Mutations in a nanobody designed against a Fodinibius DUF1841 family protein

Target, a DUF1841 family protein from Fodinibius: MSNVNPNIAIMITSYNPLQPPDPEEWIALDESERIELVLAYHTQSESDIPNVYLHSTIHAVVEYQIAEGEKYPVKETLERLMQEGLDRHEAIHAIGSILIKYLWEVGSETNDAGDFTNDYFEEVSQLTAQKWFDEFG

Starting nanobody, numbered sequentially along the chain: QVKLEESGGGLVQAGGSLRLSCAASGRTSSIGVAGWFRQTPGKERELVAAIITGSGNTHYADSVKGRFTISRDNAKSTVYLQMNSLKPEDTAVYYCAARGLFGPYRYWGPGTQVTVSS

In silico complex, binder last:
Amino acid sequence: MSNVNPNIAIMITSYNPLQPPDPEEWIALDESERIELVLAYHTQSESDIPNVYLHSTIHAVVEYQIAEGEKYPVKETLERLMQEGLDRHEAIHAIGSILIKYLWEVGSETNDAGDFTNDYFEEVSQLTAQKWFDEFG
Amino acid sequence: QVKLEESGGGLVQAGGSLRLSCAASGRTSSIGVAGWFRQTPGKERELVAAIITGSGNTHYADSVKGRFTISRDNAKSTVYLQMNSLKPEDTAVYYCAARGLFGPYRYWGPGTQVTVSS
């Protein structure tokens, strides 16, 4: 077990989507470190995830938005989705399904992976488990 | 790349039961969610039930909760819909559908008719 950064009060060494990371520690990591933690989880699961790096990037971005708390509507939506019957991992996937639609827009209009259009956050704020199961049909 | 084929539809009296099957073939590893939709003529299709194939977590429309059960057999790449306590309002063409975790329902079966007589 290694210390990643002595300036961080609490050390994060692994990621499990069913247990939220400490928000301050998650935000303090740089983006590549968050992606590597999520990627390690998915490679250990041995699931056949197409484009596991993109999948892990989406997870890491959603987790960052959750860690920012009330700055974004993402944590509130996560909590609602879980009350509607999704586990935390599935709720992250549901939010991620909206995020992937807007990744094209981020790549063409902005170069900041942390900034997203009002349309993305509006759609996330309206997401329900029913919409996720049905909307992509 | 993925082909879905339904079976098990037919005519049944109200209060009866039917079990639908959906067999998937092709590159089934890309499927993350499978489900059943139904449609009556002139109306939009509606989600009946869905299952996340990896976790087994399920979702049901309110109109079928407690009466219908979705399940899967990943070794056979098959999803089932057990329909109990059928009502005339359940009469529809039932479609099996599948998608990835992040994408739309890309794959659809041809549909199977379920007719519930009073």
């Amino acid at each position: 077990m290694s210390n990643v950064n002595p300036n961080i009060a609490i050390m994060i060494t692994s990621y499990n989507p069913l247990q939220p990371p400490d928000p301050e520690e998650w935000i303090a990591l740089d983006e590549s470190e968050r992606i590597e933690l999520v990627l390690a989880y998915h490679t250990q699961s041995e699931s056949d995830i197409p484009n596991v790096y993109l999948h892990s990037t989406i997870h890491a971005v959603v987790e960052y938005q959750i860690a920012e708390g009330e700055k974004y509507p993402v944590k509130e939506t996560l909590e609602r989705l879980m009350q509607e019957g999704l586990d935390r991992h599935e709720a992250i996937h549901a939010i991620g399904s909206i995020l992937i639609k807007y990744l094209w827009e981020v790549g063409s209009e902005t170069n900041d992976a942390g900034d997203f259009t009002n349309d993305y956050f509006e759609e996330v704020s309206q997401l329900t488990a029913q919409k996720w199961f049905d909307e992509f049909g | 790349q993925v082909k879905l084929e339904e079976s098990g539809g037919g005519l049944v009296q109200a209060g009866g039961s039917l079990r639908l099957s959906c067999a998937a073939s092709g590159r089934t590893s890309s499927i993350g969610v499978a489900g059943w939709f139904r449609q009556t003529p002139g109306k939009e299709r509606e989600l009946v039930a869905a299952i996340i194939t990896g976790s087994g977590n399920t979702h049901y429309a309110d109109s079928v909760k407690g009466r219908f059960t979705i399940s899967r057999d990943n070794a056979k790449s098959t999803v089932y819909l057990q329909m109990n306590s059928l009502k005339p309002e359940d009469t529809a063409v039932y479609y099996c559908a599948a998608r990835g975790l992040f994408g739309p329902y890309r794959y659809w079966g041809p549909g199977t008719q379920v007719t519930v007589s009073s």

All structures and all changes in binding described here are computed predictions, and none has been checked by experiment.

Design 1. Binder valine 33, in CDR1, is mutated to isoleucine, and computed binding goes up. Val33 packs against target Trp132 and Phe133, whereas Ile33 rests on Trp132 alone. The extra carbon may fit this helical, aromatic surface more snugly, though the contacts do not show a clear gain. This design becomes the parent.

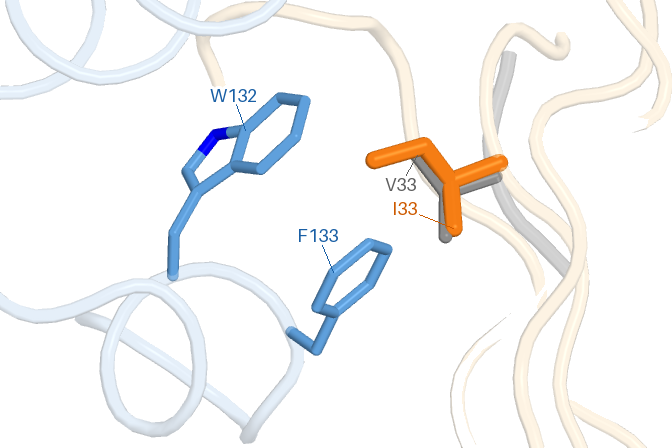
Valine 33 to isoleucine beside target Trp132 and Phe133, with the old side chain gray, the new one orange and target residues blue. Each close-up shows one of several predicted models, with close polar atoms joined by dashes; the discussion ignores those that don't recur across predictions.

Design 2. Two CDR3 mutations, leucine 101 to tyrosine and tyrosine 105 to tryptophan, make the modelled interaction stronger. Leu101 touches only target His93, while Tyr101 also reaches His55. Trp105 keeps the hydrogen bond to the backbone of target Phe133, trades packing on Asp134 and Glu135 for Phe136, and pairs its backbone with that of Glu135. Elsewhere, binder Asn57 and His59 gain hydrogen bonds to target Asp87 and Glu90, respectively, and binder Ile52 leaves target Trp132 and Phe133. Larger rings plausibly suit these aromatic neighbours, but neither mutation can be credited alone. Both are carried forward.

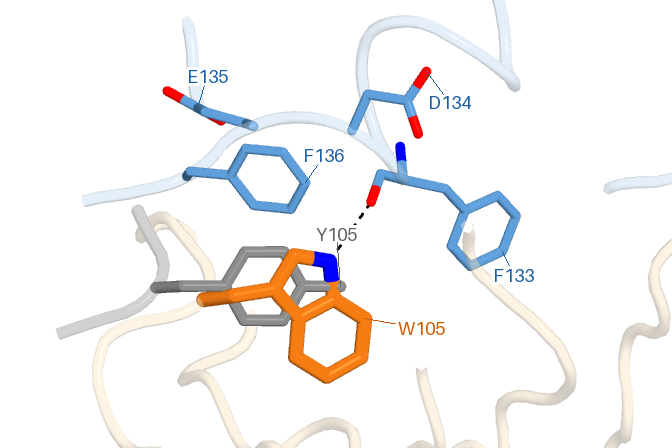
Tyrosine 105 to tryptophan, with target Phe133, Asp134, Glu135 and Phe136.

Design 3. With serine 29 to threonine in CDR1, and glycine 103 to glutamate and proline 104 to alanine in CDR3, the nanobody is predicted to bind worse. Ser29 packs on target Asp48, but Thr29 only grazes Asp48 and Pro50. Glu103 loses the glycine's faint contact with target Glu135, and Ala104 keeps Glu135 and Phe136 but no longer reaches Gly137. Replacing a glycine and a proline together may reshape the loop, although the individual effects are unresolved. The parent is retained.

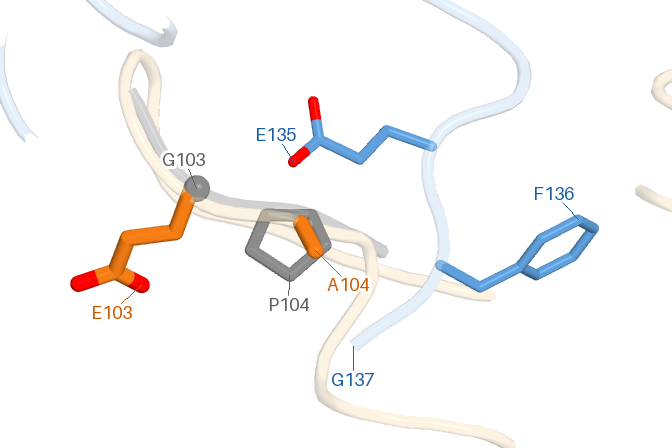
Proline 104 to alanine and glycine 103 to glutamate, with target Glu135, Phe136 and Gly137.

Design 4. Changing asparagine 57 to serine in CDR2 sends computed binding sharply down. Asn57 hydrogen-bonds to both Asp87 and Glu90 of the target, and Ser57 keeps only the bond to Glu90. The shorter hydroxyl side chain probably serves this acidic patch less well than the amide does. Asn57 stays.

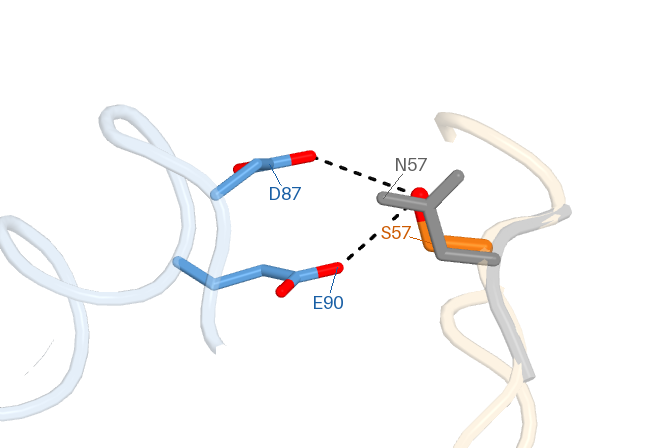
Asparagine 57 to serine, with target Asp87 and Glu90.

Design 5. Isoleucine 52 to threonine, also in CDR2, leaves predicted binding essentially unchanged. Both side chains pack on target Glu90. The hydrogen bond to target Asp87 passes from binder Asn57 to Ser55, and the backbone of binder Gly103 gains one to target Ser97. Position 52 thus appears to tolerate a smaller, polar residue. The parent keeps Ile52.

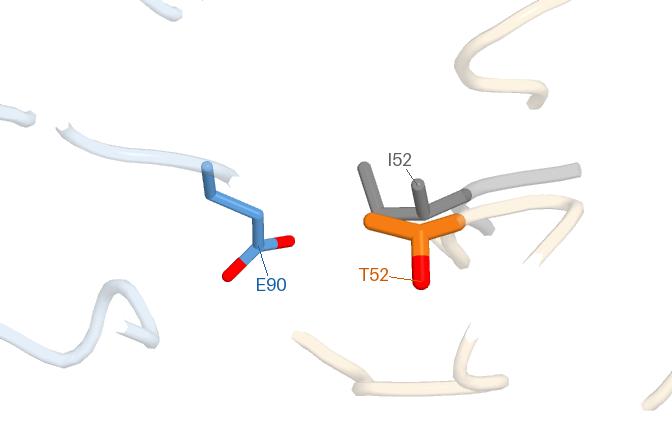
Isoleucine 52 to threonine, with target Glu90.

Design 6. Serine 29 to methionine is expected to hurt considerably. The serine lies against target Asp48, whereas the methionine finds no stable partner, and binder Ala50 also loses its packing on target Phe133. A long hydrophobic side chain may be poorly suited to this acidic loop, but such modest contact changes do not fully explain the size of the drop. The mutation is discarded.

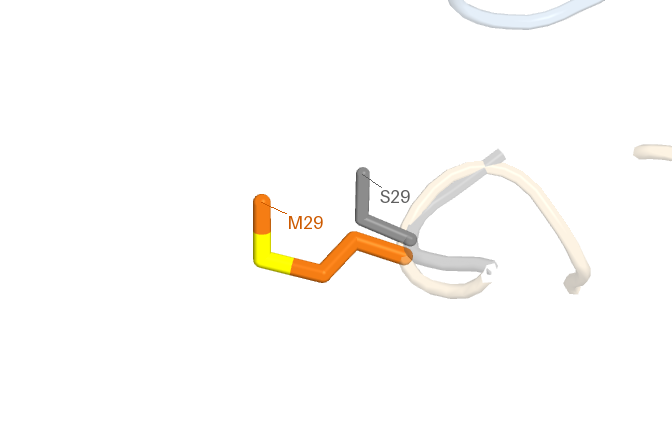
Serine 29 to methionine, with the old binder laid onto the new pose and no target residue near enough to draw.

Design 7. When phenylalanine 102 in CDR3 is mutated to glutamate, the modelled interaction gets much weaker. The phenyl ring sits among target His55, Ile58, His93, Gly96 and Ser97, all in helices. Glu102 hydrogen-bonds to His55 and still touches Gly96 and Ser97, but loses Ile58 and His93. The new bond probably cannot repay the lost ring packing and the cost of partly burying a charge. Phe102 is kept.

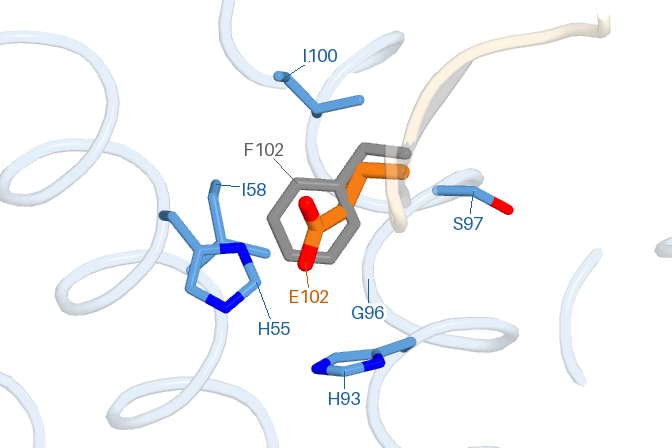
Phenylalanine 102 to glutamate, with target His55, Ile58, His93, Gly96, Ser97 and Ile100.

Design 8. The neighbouring mutation glycine 103 to leucine is predicted to make the nanobody bind far worse. Gly103 only brushes target Glu135, and Leu103 has no persistent contact, so contacts explain little. The loop may need the backbone freedom or small size of glycine, which would also fit the glutamate in design 3. The parent is unchanged.

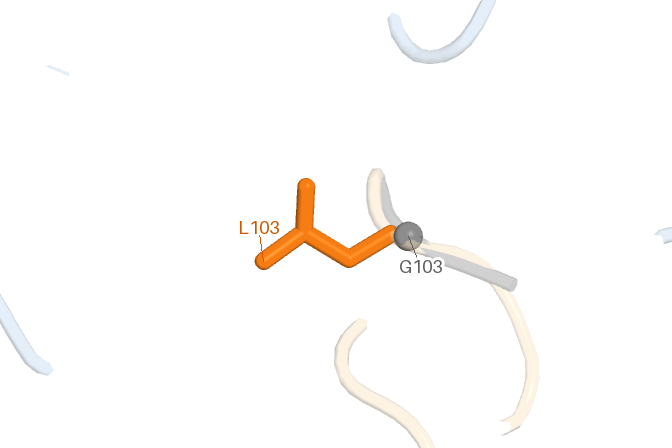
Glycine 103 to leucine, with no target residue close enough to be shown.

Design 9. Serine 29 to proline is combined with arginine 99 to aspartate in CDR3, and computed binding falls steeply. In the parent, Ser29 touches target Asp48, while Arg99 packs on target Trp132, hydrogen-bonds to its backbone and forms a salt bridge with Glu135. The variant cannot be placed reliably, so its contacts are unknown. Aspartate could repel Glu135 and proline could distort CDR1, but the two effects cannot be separated. Neither mutation is kept.

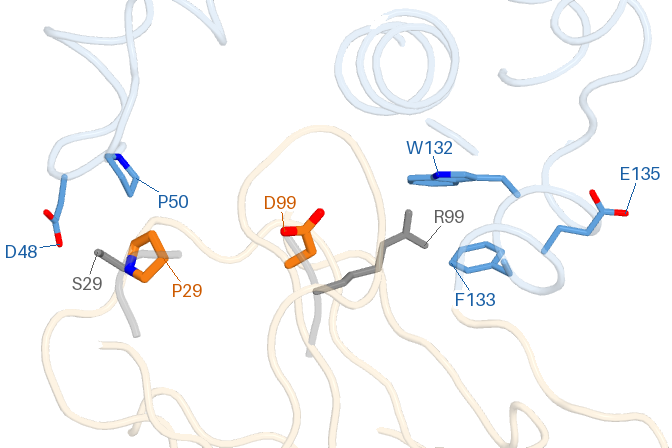
Serine 29 to proline and arginine 99 to aspartate, with target Asp48, Pro50, Trp132, Phe133 and Glu135.

Design 10. Serine 29 to aspartate, glycine 32 to aspartate and isoleucine 52 to threonine together make the modelled interaction much stronger. In CDR1, Asp29 only skims target Asp48 and Pro50, while Asp32 hydrogen-bonds to target His93, where the glycine had no steady contact. Thr52 keeps its packing on target Glu90 and adds a hydrogen bond to it. Binder Tyr101 gains target Ile49, although binder Ala50 loses Phe133 and Asn57 loses Asp87. The new polar pairings are plausible contributors. Because Thr52 alone was neutral in design 5, the gain probably needs at least one of the aspartates. All three mutations enter the parent.

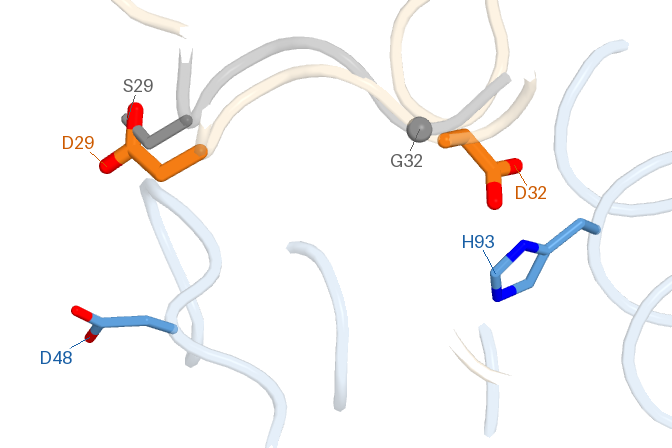
Serine 29 to aspartate and glycine 32 to aspartate, with target Asp48 and His93.

Design 11. Arginine 99 to glutamine brings computed binding down by a wide margin. No dependable model of the complex results. Glutamine can donate hydrogen bonds, but it is shorter than arginine and cannot form the salt bridge with target Glu135. This single mutation suggests that the charge and reach of Arg99 help anchor CDR3 at target Trp132 and Glu135. The arginine stays.

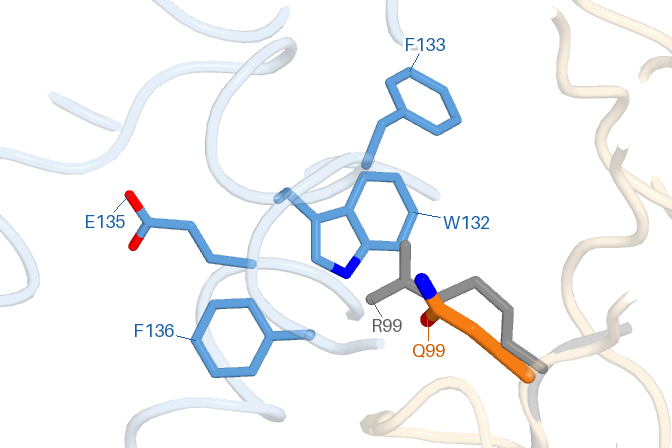
Arginine 99 to glutamine, with target Trp132, Phe133, Glu135 and Phe136.

Design 12. A nanobody carrying aspartate 32 to glycine, asparagine 57 to threonine and arginine 99 to phenylalanine is predicted to bind much worse. Its position on the target is uncertain. The mutations replace side chains that hydrogen-bond to target His93, Glu90 and the Trp132 backbone, respectively, and remove the charge facing Glu135. With all three CDRs altered, no single cause can be assigned, and the parent is retained.

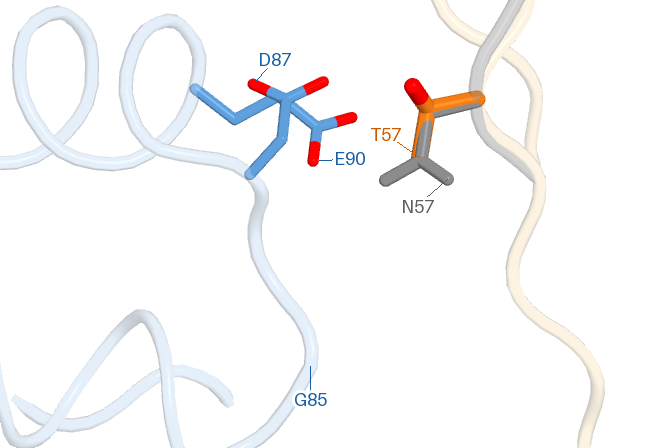
Asparagine 57 to threonine, with the variant laid onto the earlier design's pose beside target Gly85, Asp87 and Glu90.

Design 13. Aspartate 29 to glutamate, aspartate 32 to serine and tyrosine 101 to phenylalanine are together expected to hurt badly. Again the complex is not modelled with confidence. In the parent, Asp29 lies lightly against target Asp48 and Pro50, Asp32 bonds to target His93, and Tyr101 packs on target Ile49, His55 and His93. Losing the carboxylate or the tyrosine hydroxyl near these histidines could matter, but neither loss is tested alone. None of the mutations is adopted.

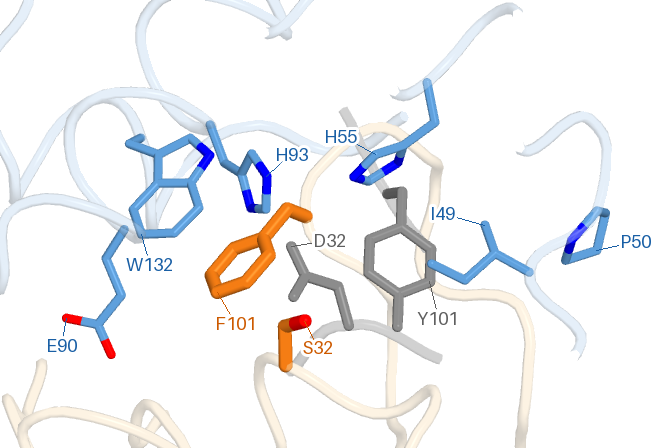
Tyrosine 101 to phenylalanine and aspartate 32 to serine, with target residues including Ile49, His55 and His93.

Design 14. For isoleucine 33 to phenylalanine paired with tyrosine 101 to phenylalanine, the modelled interaction is far weaker. No trustworthy placement emerges. A ring at position 33 might crowd target Trp132, against which the isoleucine packs. Phe101 is shared with design 13, raising the possibility that the tyrosine hydroxyl matters, although no hydrogen bond from it to the target is seen. Ile33 and Tyr101 remain.

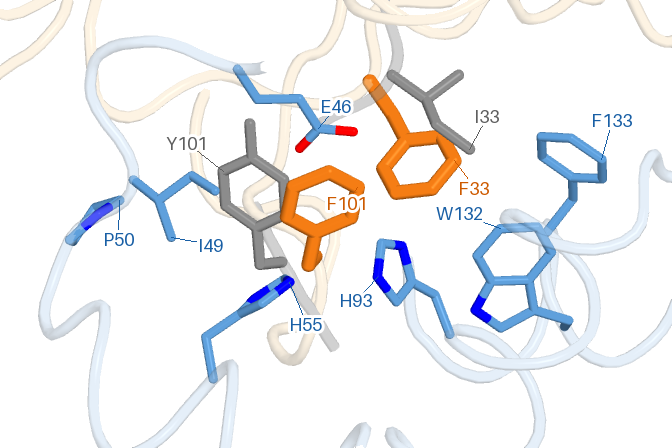
Tyrosine 101 to phenylalanine and isoleucine 33 to phenylalanine, with target residues including Ile49, His55, His93, Trp132 and Phe133.

Design 15. Computed binding drops heavily with asparagine 57 to tyrosine. Asn57 packs on target Glu90 and hydrogen-bonds to it. Tyr57 instead bonds to the backbone of target Glu84 and lies on Gly85, Leu86 and Phe133. Binder Ile33 and Ala50 gain target Phe133, and Ser55 bonds to Glu90, but the bond from binder Asp32 to target His93 disappears, as does framework Phe37 packing on target Phe136. The bulky ring seems to win local contacts at the expense of the wider fit. It is not carried forward.

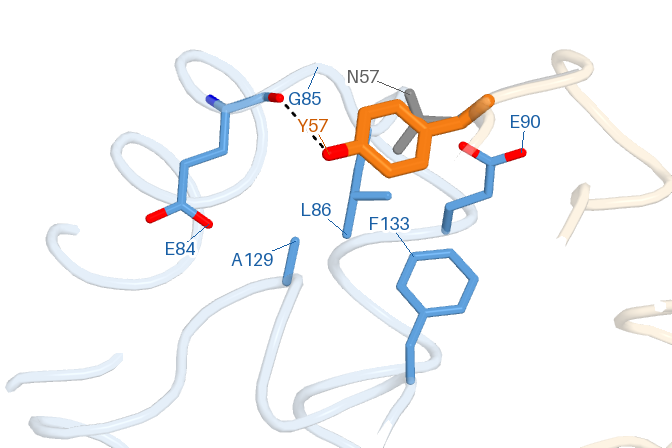
Asparagine 57 to tyrosine, with the old binder laid onto the new pose beside target residues including Glu84, Gly85, Leu86, Glu90 and Phe133.

Design 16. Asparagine 57 to arginine is expected to hurt substantially. Arg57 replaces the asparagine's hydrogen bond to target Glu90 with a salt bridge, packs on Asp87 and Glu90, and bonds to the Gly85 backbone, while binder His59 loses target Leu86. These contacts look favorable and do not account for the outcome. Taken with serine and tyrosine, the result suggests that this site depends on the size and geometry of asparagine more than on opposite charge. The parent stands.

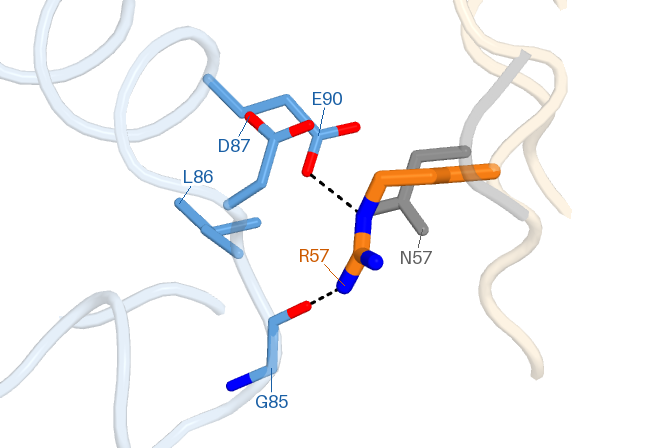
Asparagine 57 to arginine, with target Gly85, Leu86, Asp87 and Glu90.

Design 17. Alanine 50 to glycine in CDR2, with arginine 99 to leucine, makes the modelled interaction much weaker. Position 50 has only marginal contact with target Phe133 in either form. Leu99 packs on target Trp132 and Phe136, but lacks the arginine's backbone hydrogen bond and salt bridge. The nanobody shifts, bringing binder Arg27 and Ser30 to target Asp48 while binder Asn57 leaves Glu90 and Phe37 leaves Phe136. Design 11 makes the loss of arginine the likelier cause, though Gly50 may contribute. Both mutations are dropped.

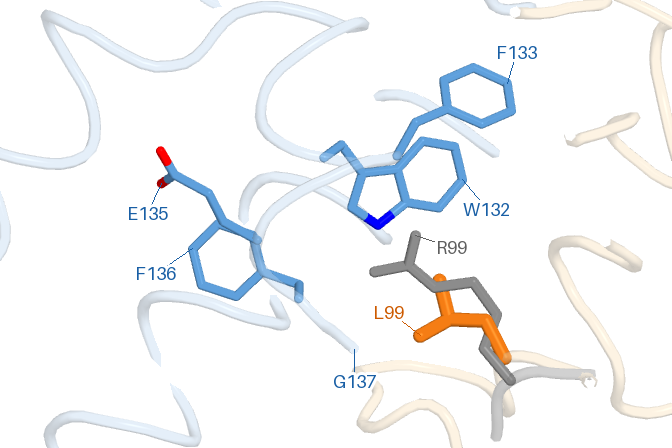
Arginine 99 to leucine, with target Trp132, Phe133, Glu135, Phe136 and Gly137.

Design 18. With asparagine 57 to isoleucine, arginine 99 to lysine and phenylalanine 102 to tryptophan, the nanobody is predicted to bind far worse. Ile57 packs on target Asp87 but gives up Glu90. Lys99 reproduces the arginine's contacts with target Trp132 and Glu135. Trp102 occupies much the same site as the phenylalanine, gaining a hydrogen bond to target His55 and packing on target His59 while losing Ser97. Elsewhere, the binder's own His59 loses target Leu86 and Glu90, and binder Trp105 loses its backbone bond to target Gly137. Earlier results make position 57 a likely culprit, but Lys99 and Trp102 are not tested separately. The parent is retained.

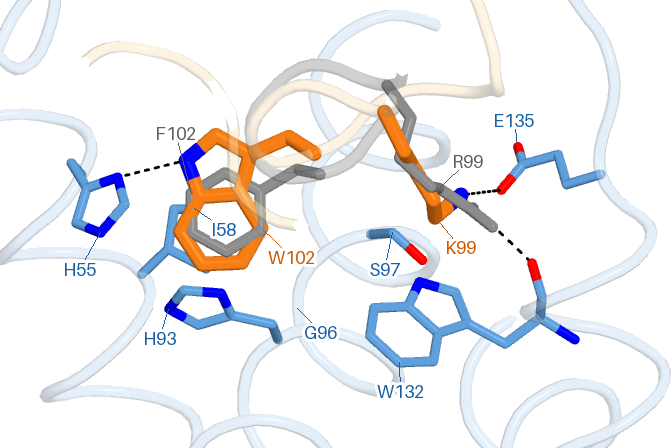
Phenylalanine 102 to tryptophan and arginine 99 to lysine, with target residues including His55, Ile58, His93, Trp132 and Glu135.

The best design overall is design 10, which has a confidently modelled interface and is predicted to bind far better than the starting nanobody. It differs from the start by Asp29, Asp32, Ile33, Thr52, Tyr101 and Trp105.

Final nanobody: QVKLEESGGGLVQAGGSLRLSCAASGRTDSIDIAGWFRQTPGKERELVAAITTGSGNTHYADSVKGRFTISRDNAKSTVYLQMNSLKPEDTAVYYCAARGYFGPWRYWGPGTQVTVSS

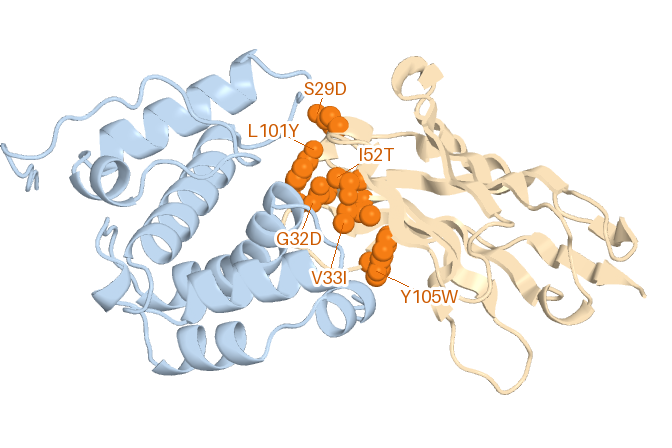
The whole final complex, with the target pale blue, the binder pale orange and side chains that differ from the start as orange spheres.

The predictions favor a binder that covers three regions of this target. On the helical surface around target His55, Ile58, His93, Gly96 and Ile100, they favor an aromatic ring at binder position 102, with Tyr101 alongside and Asp32 bonding to His93. At target Asp87 and Glu90, they favor neutral hydrogen-bond donors, supplied by binder Thr52, Ser55, Asn57 and His59, with asparagine preferred over every alternative tried at 57. Along the target's C-terminal stretch, from Trp132 to Gly137, they favor binder Ile33 against Trp132 and a long, positive side chain at 99, ideally arginine, facing Glu135. Binder Pro104 and Trp105 and framework Phe37, Leu47 and Trp108 complete the packing there. Support for Asp29, Asp32, Thr52, Tyr101 and Trp105 comes only from combined mutations.

The predictions disfavor glutamate at binder position 102, a neutral or acidic residue at 99, a bulky replacement for Gly103, methionine at 29, and either shortening or enlarging Asn57. An added hydrogen bond or salt bridge is not enough to raise computed binding if the surrounding fit suffers.